An isoleucine on a β-strand of the target, a PilZ domain-containing protein from Nitrospirota, offered a greasy foothold among polar and charged neighbors. The binder was a nanobody, numbered here sequentially along its chain.

Target sequence: MDQAVTTTDRSPCPRNDRLDTMSAEKERKVRKARRVELRCTLRFSSGEIEGDATVTNISTSGCRAESDINMAEGLDVQVILQLPNQSLPVNVERASVRWVSGNAFGLSFNLFFPSERARLHTFLGHIK

Starting nanobody: QVQLVESGGGLVQAGGSLRLSCAVSGRTSLNSFFGWFRQAPGKEREFVATIDRVFGNTLYADSVKGRFTISRDTAKNMVFLQMNSLKIEDTALYYCAVLQNPAGRNVFAPENYDYWGQGTQVTVSS

In silico complex, binder last:
Amino acid sequence: MDQAVTTTDRSPCPRNDRLDTMSAEKERKVRKARRVELRCTLRFSSGEIEGDATVTNISTSGCRAESDINMAEGLDVQVILQLPNQSLPVNVERASVRWVSGNAFGLSFNLFFPSERARLHTFLGHIK
Amino acid sequence: QVQLVESGGGLVQAGGSLRLSCAVSGRTSLNSFFGWFRQAPGKEREFVATIDRVFGNTLYADSVKGRFTISRDTAKNMVFLQMNSLKIEDTALYYCAVLQNPAGRNVFAPENYDYWGQGTQVTVSS
């Protein structure tokens, strides 16, 4: 999806506490942008149209969502996210639809103010 | 262009209640906030409450938490401020305002709001 994958060392399994024959592979997977399983509401806008979608997983660089509105690959949208227990929505100034499969689609977060990205990053860091 | 018209101000006794209304016309962006601000004579305009356009998340100044409630009627494009347990220090000219696309700007600062109403006077007597 987004090729600007951020690295993170957030593996839930500590390296030194468990001998794991797959530890190098786990570390490589963790170094990609951390994807969190999460269900939350997303509202998107592309010019004159607005629609709702349900996020099913998310990272600081993109998300998977589902909507009854037909999305088109390549469409650019503004997105706001209603994260659980947050007093303000998180704003993504521009996201692009990277793929569509039935009612599901993937978004790449292309224009994201650093303060908003930091809010998302911090929130995702508190979810296991 | 967004236009805002406040109403519902008046004279009320301390401990009483009053409901302000703000009619919003014109197009607002997805990431918009509707705010209530107030200005007492000789003082700077201060934040009271804000509500986001889409999800209805609310924030309040500490001085009004638990007493004031901001809300919206999206079908009528109205913003409200229910003021309960009013105190003499709540006396002020109350303004409705819209902040479009904050872009990292803080929603508490009146200088960040793009459109303003004319204000409605609230006077709380003892």

That isoleucine, Ile80, lay against the nanobody's CDR1 and CDR2 loops, while CDR3 reached toward the target's Phe113. However plausible, all structures and binding effects here were computed rather than measured. Each candidate was compared with the baseline, the best design so far, and its mutations were kept only if it improved on it.

## Candidate 1: N31R+F55Y

Predicted engagement of the target by the N31R+F55Y variant waned sharply. Binder Asn31 had rested on target Ile80 and Asn91, and binder Phe55 on Thr41, Ile80, Leu81, Gln82 and Pro89. No reliable binding mode emerged. A long cation or an added hydroxyl may have suited this largely nonpolar patch poorly, but neither was tested alone.

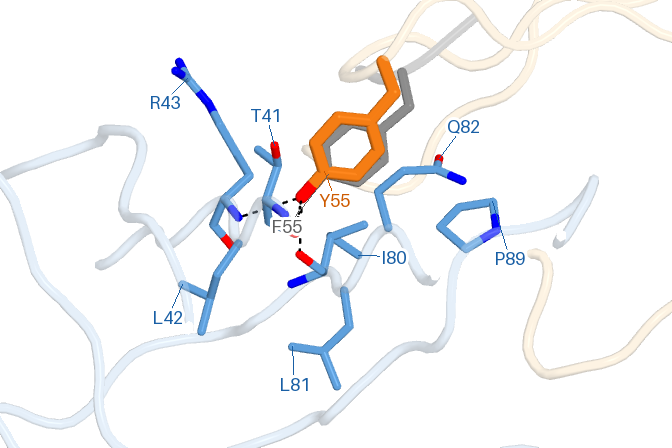
F55Y near Thr41, Ile80, Gln82 and Pro89, with the old side chain gray, the new one orange and target residues blue. Each close-up shows one of several predicted models, with close polar atoms joined by dashes; some don't hold up in repeat predictions, and the text doesn't count them.

## Candidate 2: L30M

Consider L30M, which improved predicted binding. In CDR1, Leu30 had lain across the target's Arg43, Phe44, Ser45, Glu50, Gln78 and Ile80. Methionine kept these partners and added Val79, perhaps because its flexible, unbranched chain settled more closely against the strands. Met30 entered the baseline.

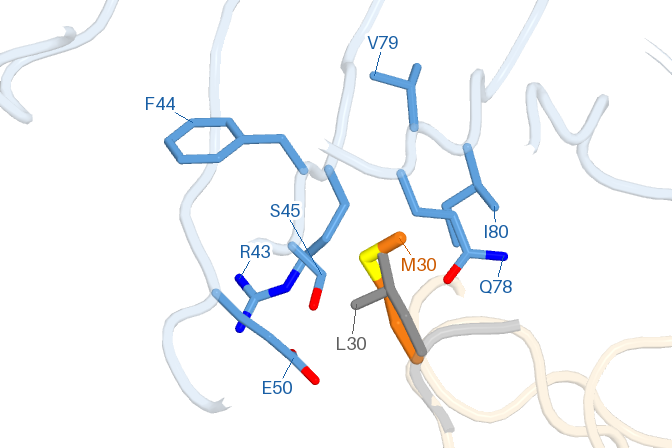
L30M beside target Arg43, Phe44, Val79 and Ile80.

## Candidate 3: F33W+F108Y

For F33W+F108Y, the computed verdict on binding was favorable. Tryptophan at CDR1 position 33 leaned on target Leu88 and Pro89, as phenylalanine had, and neither residue at CDR3 position 108 made lasting contact. Binder Asp52 and Leu59 actually loosened from that same target loop, so the contacts did not explain the gain. Both mutations were carried forward.

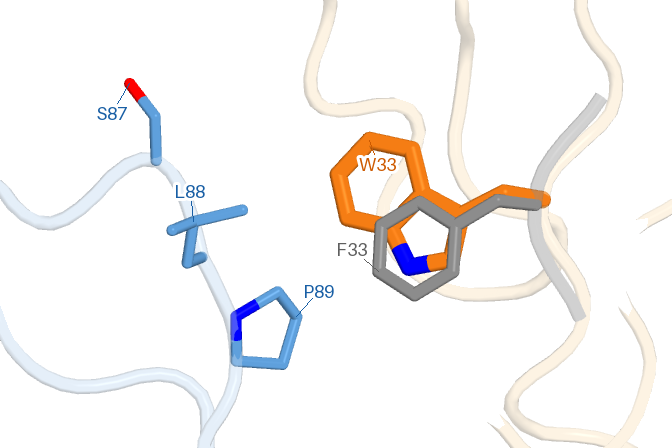
F33W next to target Ser87, Leu88 and Pro89.

## Candidate 4: R27N+D52W

With R27N+D52W, the binder was predicted to hold the target far less firmly. Arg27 in CDR1 had formed a salt bridge with target Glu48, and Asp52 in CDR2 had grazed target Pro89. The variant found no dependable pose. Losing the charge pair or introducing a bulky indole could each have been responsible.

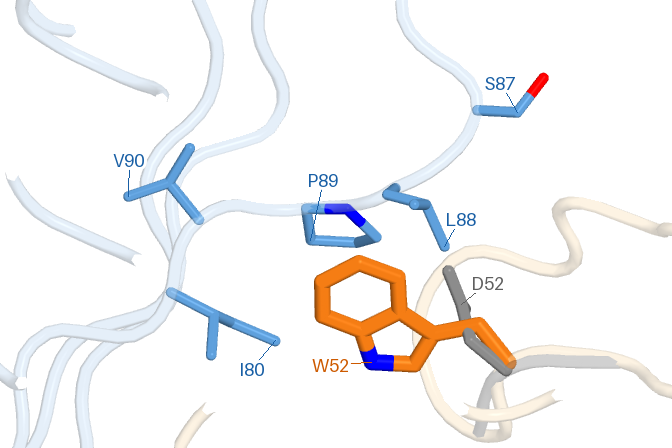
D52W overlaid on the earlier pose, near target Ile80, Leu88 and Pro89.

## Candidate 5: R53T+F55Y

Applied to this binder, R53T+F55Y was predicted to be highly detrimental, and the complex could not be placed with confidence. Threonine could not reproduce the salt bridge from binder Arg53 to target Glu50, while tyrosine again added a hydroxyl to the ring covering target Ile80 and Pro89. Their separate effects remained unresolved.

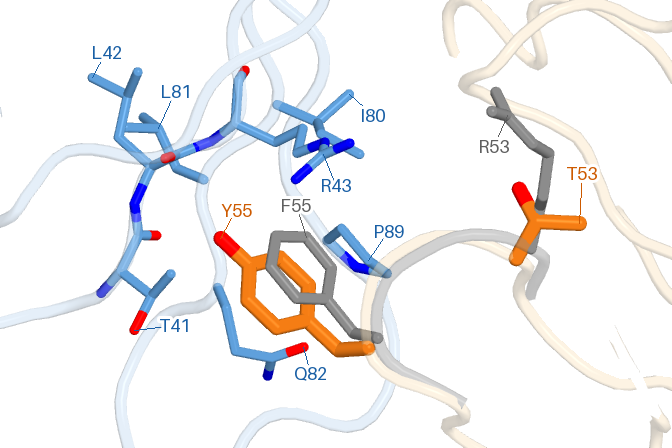
R53T+F55Y overlaid on the earlier pose, near target Arg43, Ile80 and Gln82.

## Candidate 6: D52R

Modelled engagement by the D52R variant fell steeply, leaving no credible pose. Binder Asp52 had only brushed target Pro89, so lost contact seemed an insufficient explanation. The small acid may have supported the shape of CDR2, a role that a long, oppositely charged side chain could not fill.

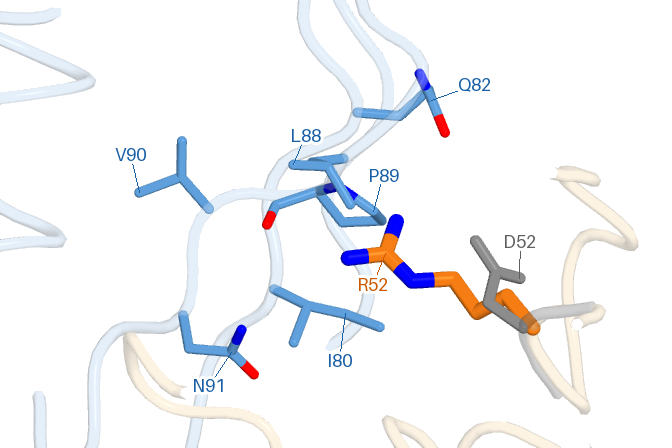
D52R overlaid on the earlier pose, near target Ile80, Pro89 and Asn91.

## Candidate 7: R53P+L59I

The pair R53P+L59I greatly worsened predicted binding, and no convincing complex formed. Proline removed the binder's salt bridge to target Glu50 and may have distorted CDR2. Binder Leu59 had only skimmed target Ser87 and Leu88, making its conservative replacement the less likely cause.

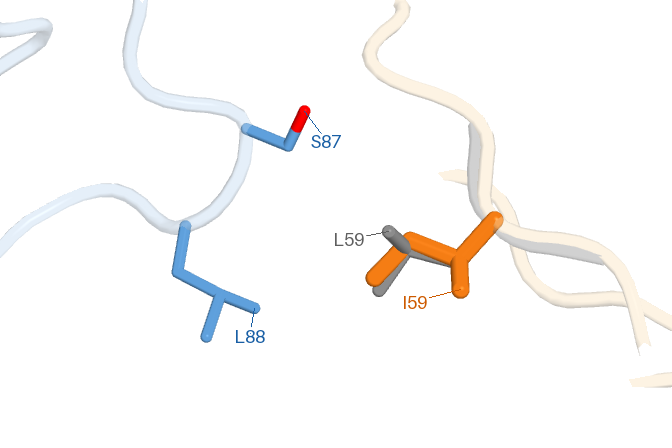
L59I overlaid on the earlier pose, beside target Ser87 and Leu88.

## Candidate 8: R53F

Looking at R53F, the computed verdict was strongly unfavorable, again without a trustworthy pose. This mutation isolated binder position 53. Phenylalanine, like threonine and proline before it, offered no positive charge to target Glu50, suggesting that the salt bridge helped anchor the nanobody.

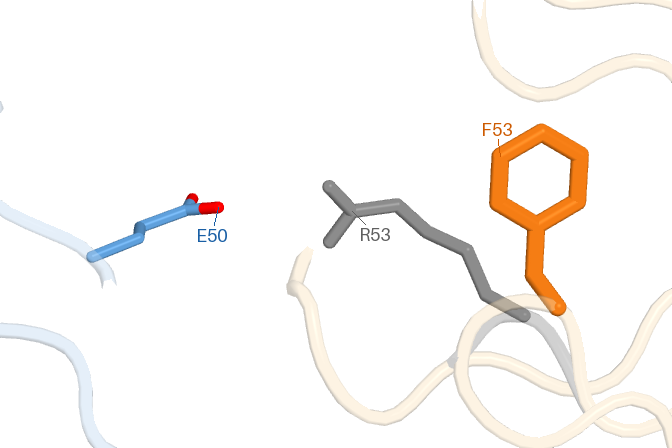
R53F with target Glu50.

## Candidate 9: S29P

With S29P, the binder held the target more firmly in the model. Neither serine nor proline at this CDR1 position touched the target consistently, so contacts offered no explanation. Proline restricts the backbone and may have steadied the loop beside Met30. It joined the baseline.

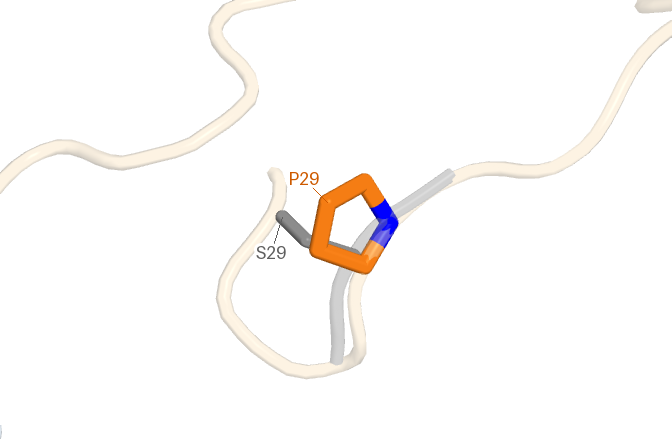
S29P, with no target residue near enough to be drawn.

## Candidate 10: W33F+P102A+Y108L

Together, W33F+P102A+Y108L were predicted to be beneficial. The restored Phe33 met target Leu88, without tryptophan's contact with Pro89, while binder Asp52 and Leu59 regained their hold on Pro89 and Leu88, respectively. In CDR3, Ala102 grazed target Asn91, as proline had, and also Glu116; position 108 still lacked a steady partner. No single mutation could be credited, and all three were retained.

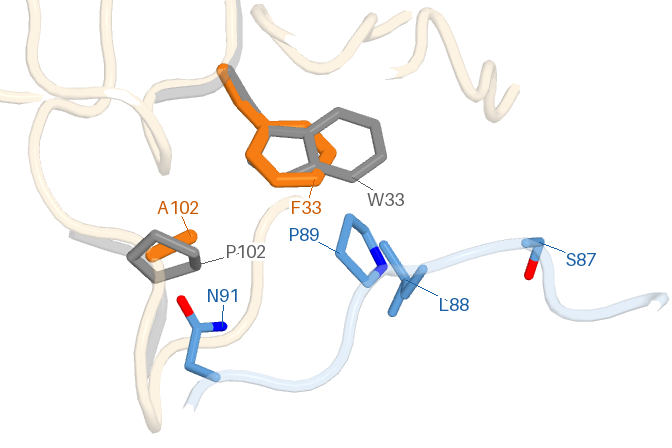
W33F+P102A near target Leu88, Pro89 and Asn91.

## Candidate 11: D52Y+V54N+V107F

Predicted engagement by the D52Y+V54N+V107F variant weakened greatly. The new contacts looked attractive: binder Tyr52 added target Ile80 to Pro89, Asn54 kept valine's packing and hydrogen-bonded to target Arg43, and Phe107 pressed on target Leu88, which valine had only brushed. However, the pose shifted, breaking hydrogen bonds from binder Asn31 to target Asn91 and from the binder's Gly104 backbone to target Glu116. Local gains apparently cost the overall fit.

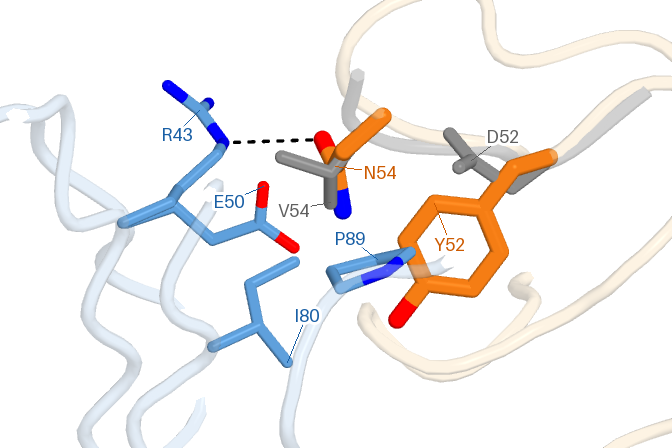
D52Y+V54N near target Arg43, Glu50, Ile80 and Pro89.

## Candidate 12: F55L

Consider F55L, which made predicted binding much worse. Leucine kept target Ile80, Gln82 and Pro89 but lost Thr41. The nanobody shifted, with its Asp52 leaving target Pro89 and its Val54 leaving Arg43 and Ile80. Hydrophobicity alone seemed insufficient; the broad, flat ring probably helped seat CDR2.

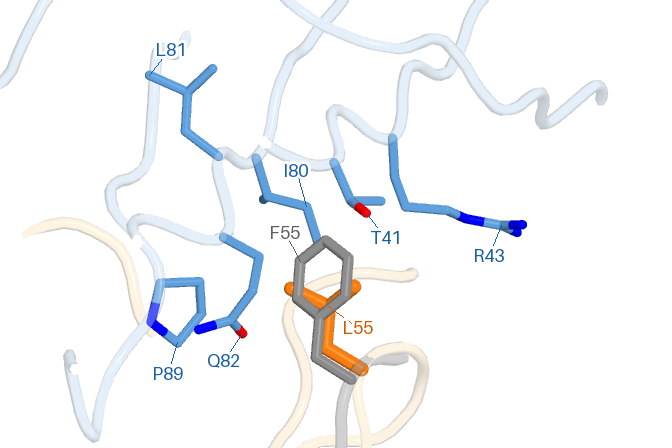
F55L among target Thr41, Ile80, Gln82 and Pro89.

## Candidate 13: A103R+G104R

For A103R+G104R, the modelled verdict was heavily unfavorable. In CDR3, Arg103 kept alanine's contacts with target Asn91 and Phe113 and gained a salt bridge to Glu93. Arg104 lay against Phe113 but lost glycine's backbone hydrogen bond to target Glu116. The pose moved, detaching binder Asp52 and Leu59, which suggested that this stretch accommodated long side chains poorly.

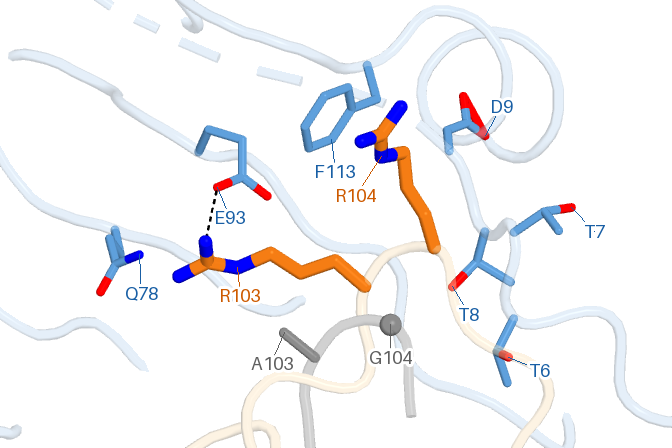
A103R+G104R near target Gln78, Glu93 and Phe113.

## Candidate 14: R27F+D52T+G104T

With R27F+D52T+G104T, the binder's predicted grip was far weaker. Phe27 forfeited the salt bridge to target Glu48, although Thr52 still met target Pro89. Thr104 only skimmed target Phe113, Ser115 and Glu116, without the backbone hydrogen bond. Binder Met30 also lost target Val79, and binder Asn31 its bond to Asn91. These losses plausibly outweighed any relief from binder Arg53 moving away from the like-charged target Arg43.

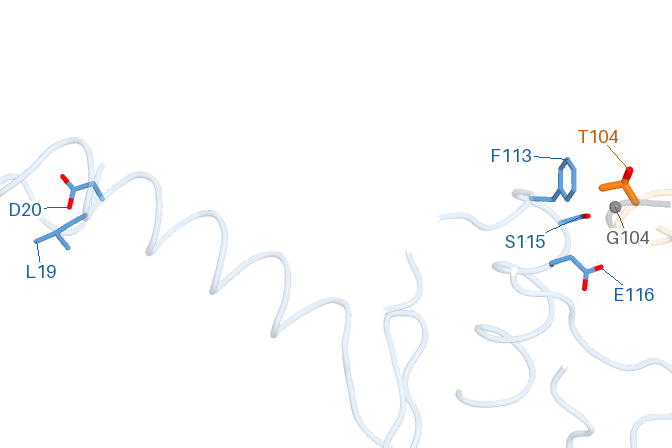
G104T near target Phe113, Ser115 and Glu116.

## Candidate 15: V54T

Applied to this binder, V54T was predicted to be roughly neutral. Threonine, similar in shape to valine, preserved the packing of CDR2 against target Arg43 and Ile80. Shape apparently mattered more here than a methyl group versus a hydroxyl. The baseline kept valine.

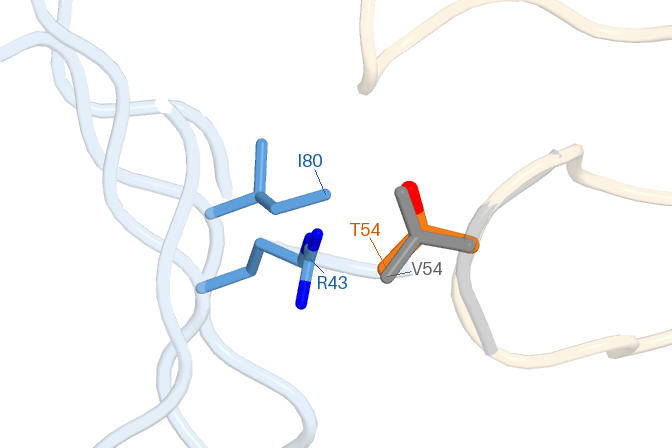
V54T against target Arg43 and Ile80.

## Candidate 16: F33M+N57R+A103V

Computed engagement by the F33M+N57R+A103V variant dropped drastically, and no reliable pose remained. Binder Phe33 had covered target Leu88, Asn57 had hydrogen-bonded to target Gln82 and touched Ser87, and Ala103 had nestled against target Asn91 and Phe113. Altering the ring, the polar partner or the small side chain could each have disturbed the fit.

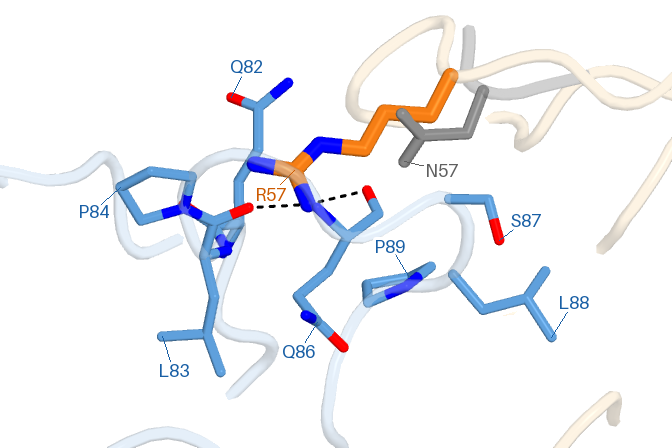
N57R near target Gln82, Ser87 and Leu88.

## The resulting design

Candidate 10 was the best overall, differing from the start by S29P+L30M+P102A+F108L. It was predicted to bind far better than the starting nanobody, through a confidently modelled interface.

Final nanobody: QVQLVESGGGLVQAGGSLRLSCAVSGRTPMNSFFGWFRQAPGKEREFVATIDRVFGNTLYADSVKGRFTISRDTAKNMVFLQMNSLKIEDTALYYCAVLQNAAGRNVLAPENYDYWGQGTQVTVSS

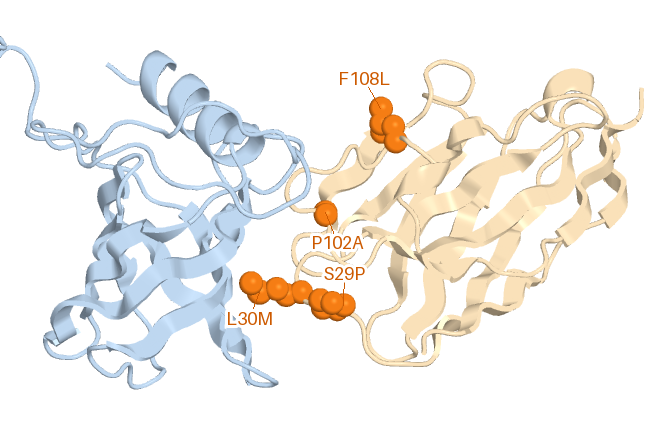
The final complex, with the target pale blue, the binder pale orange and side chains that differ from the start as orange spheres.

The predictions favored nonpolar cover around target Ile80: flexible methionine at binder position 30, phenylalanine at 55, and a compact branched residue, valine or threonine, at 54. Proline suited position 29, and binder Phe33 and Leu59 rested on target Leu88.

Around this core, they favored arginine at 53 opposite target Glu50 and aspartate at 52. Less certainly, since these positions changed only in combination, they favored binder Arg27 facing Glu48, Asn31 and Asn57 bonding to Asn91 and Gln82, and small Ala103 and Gly104 near Phe113 and Glu116. They argued against removing the salt bridges, shrinking the ring at 55, or adding bulk at 52, 103 and 104, even where the larger residues made new contacts.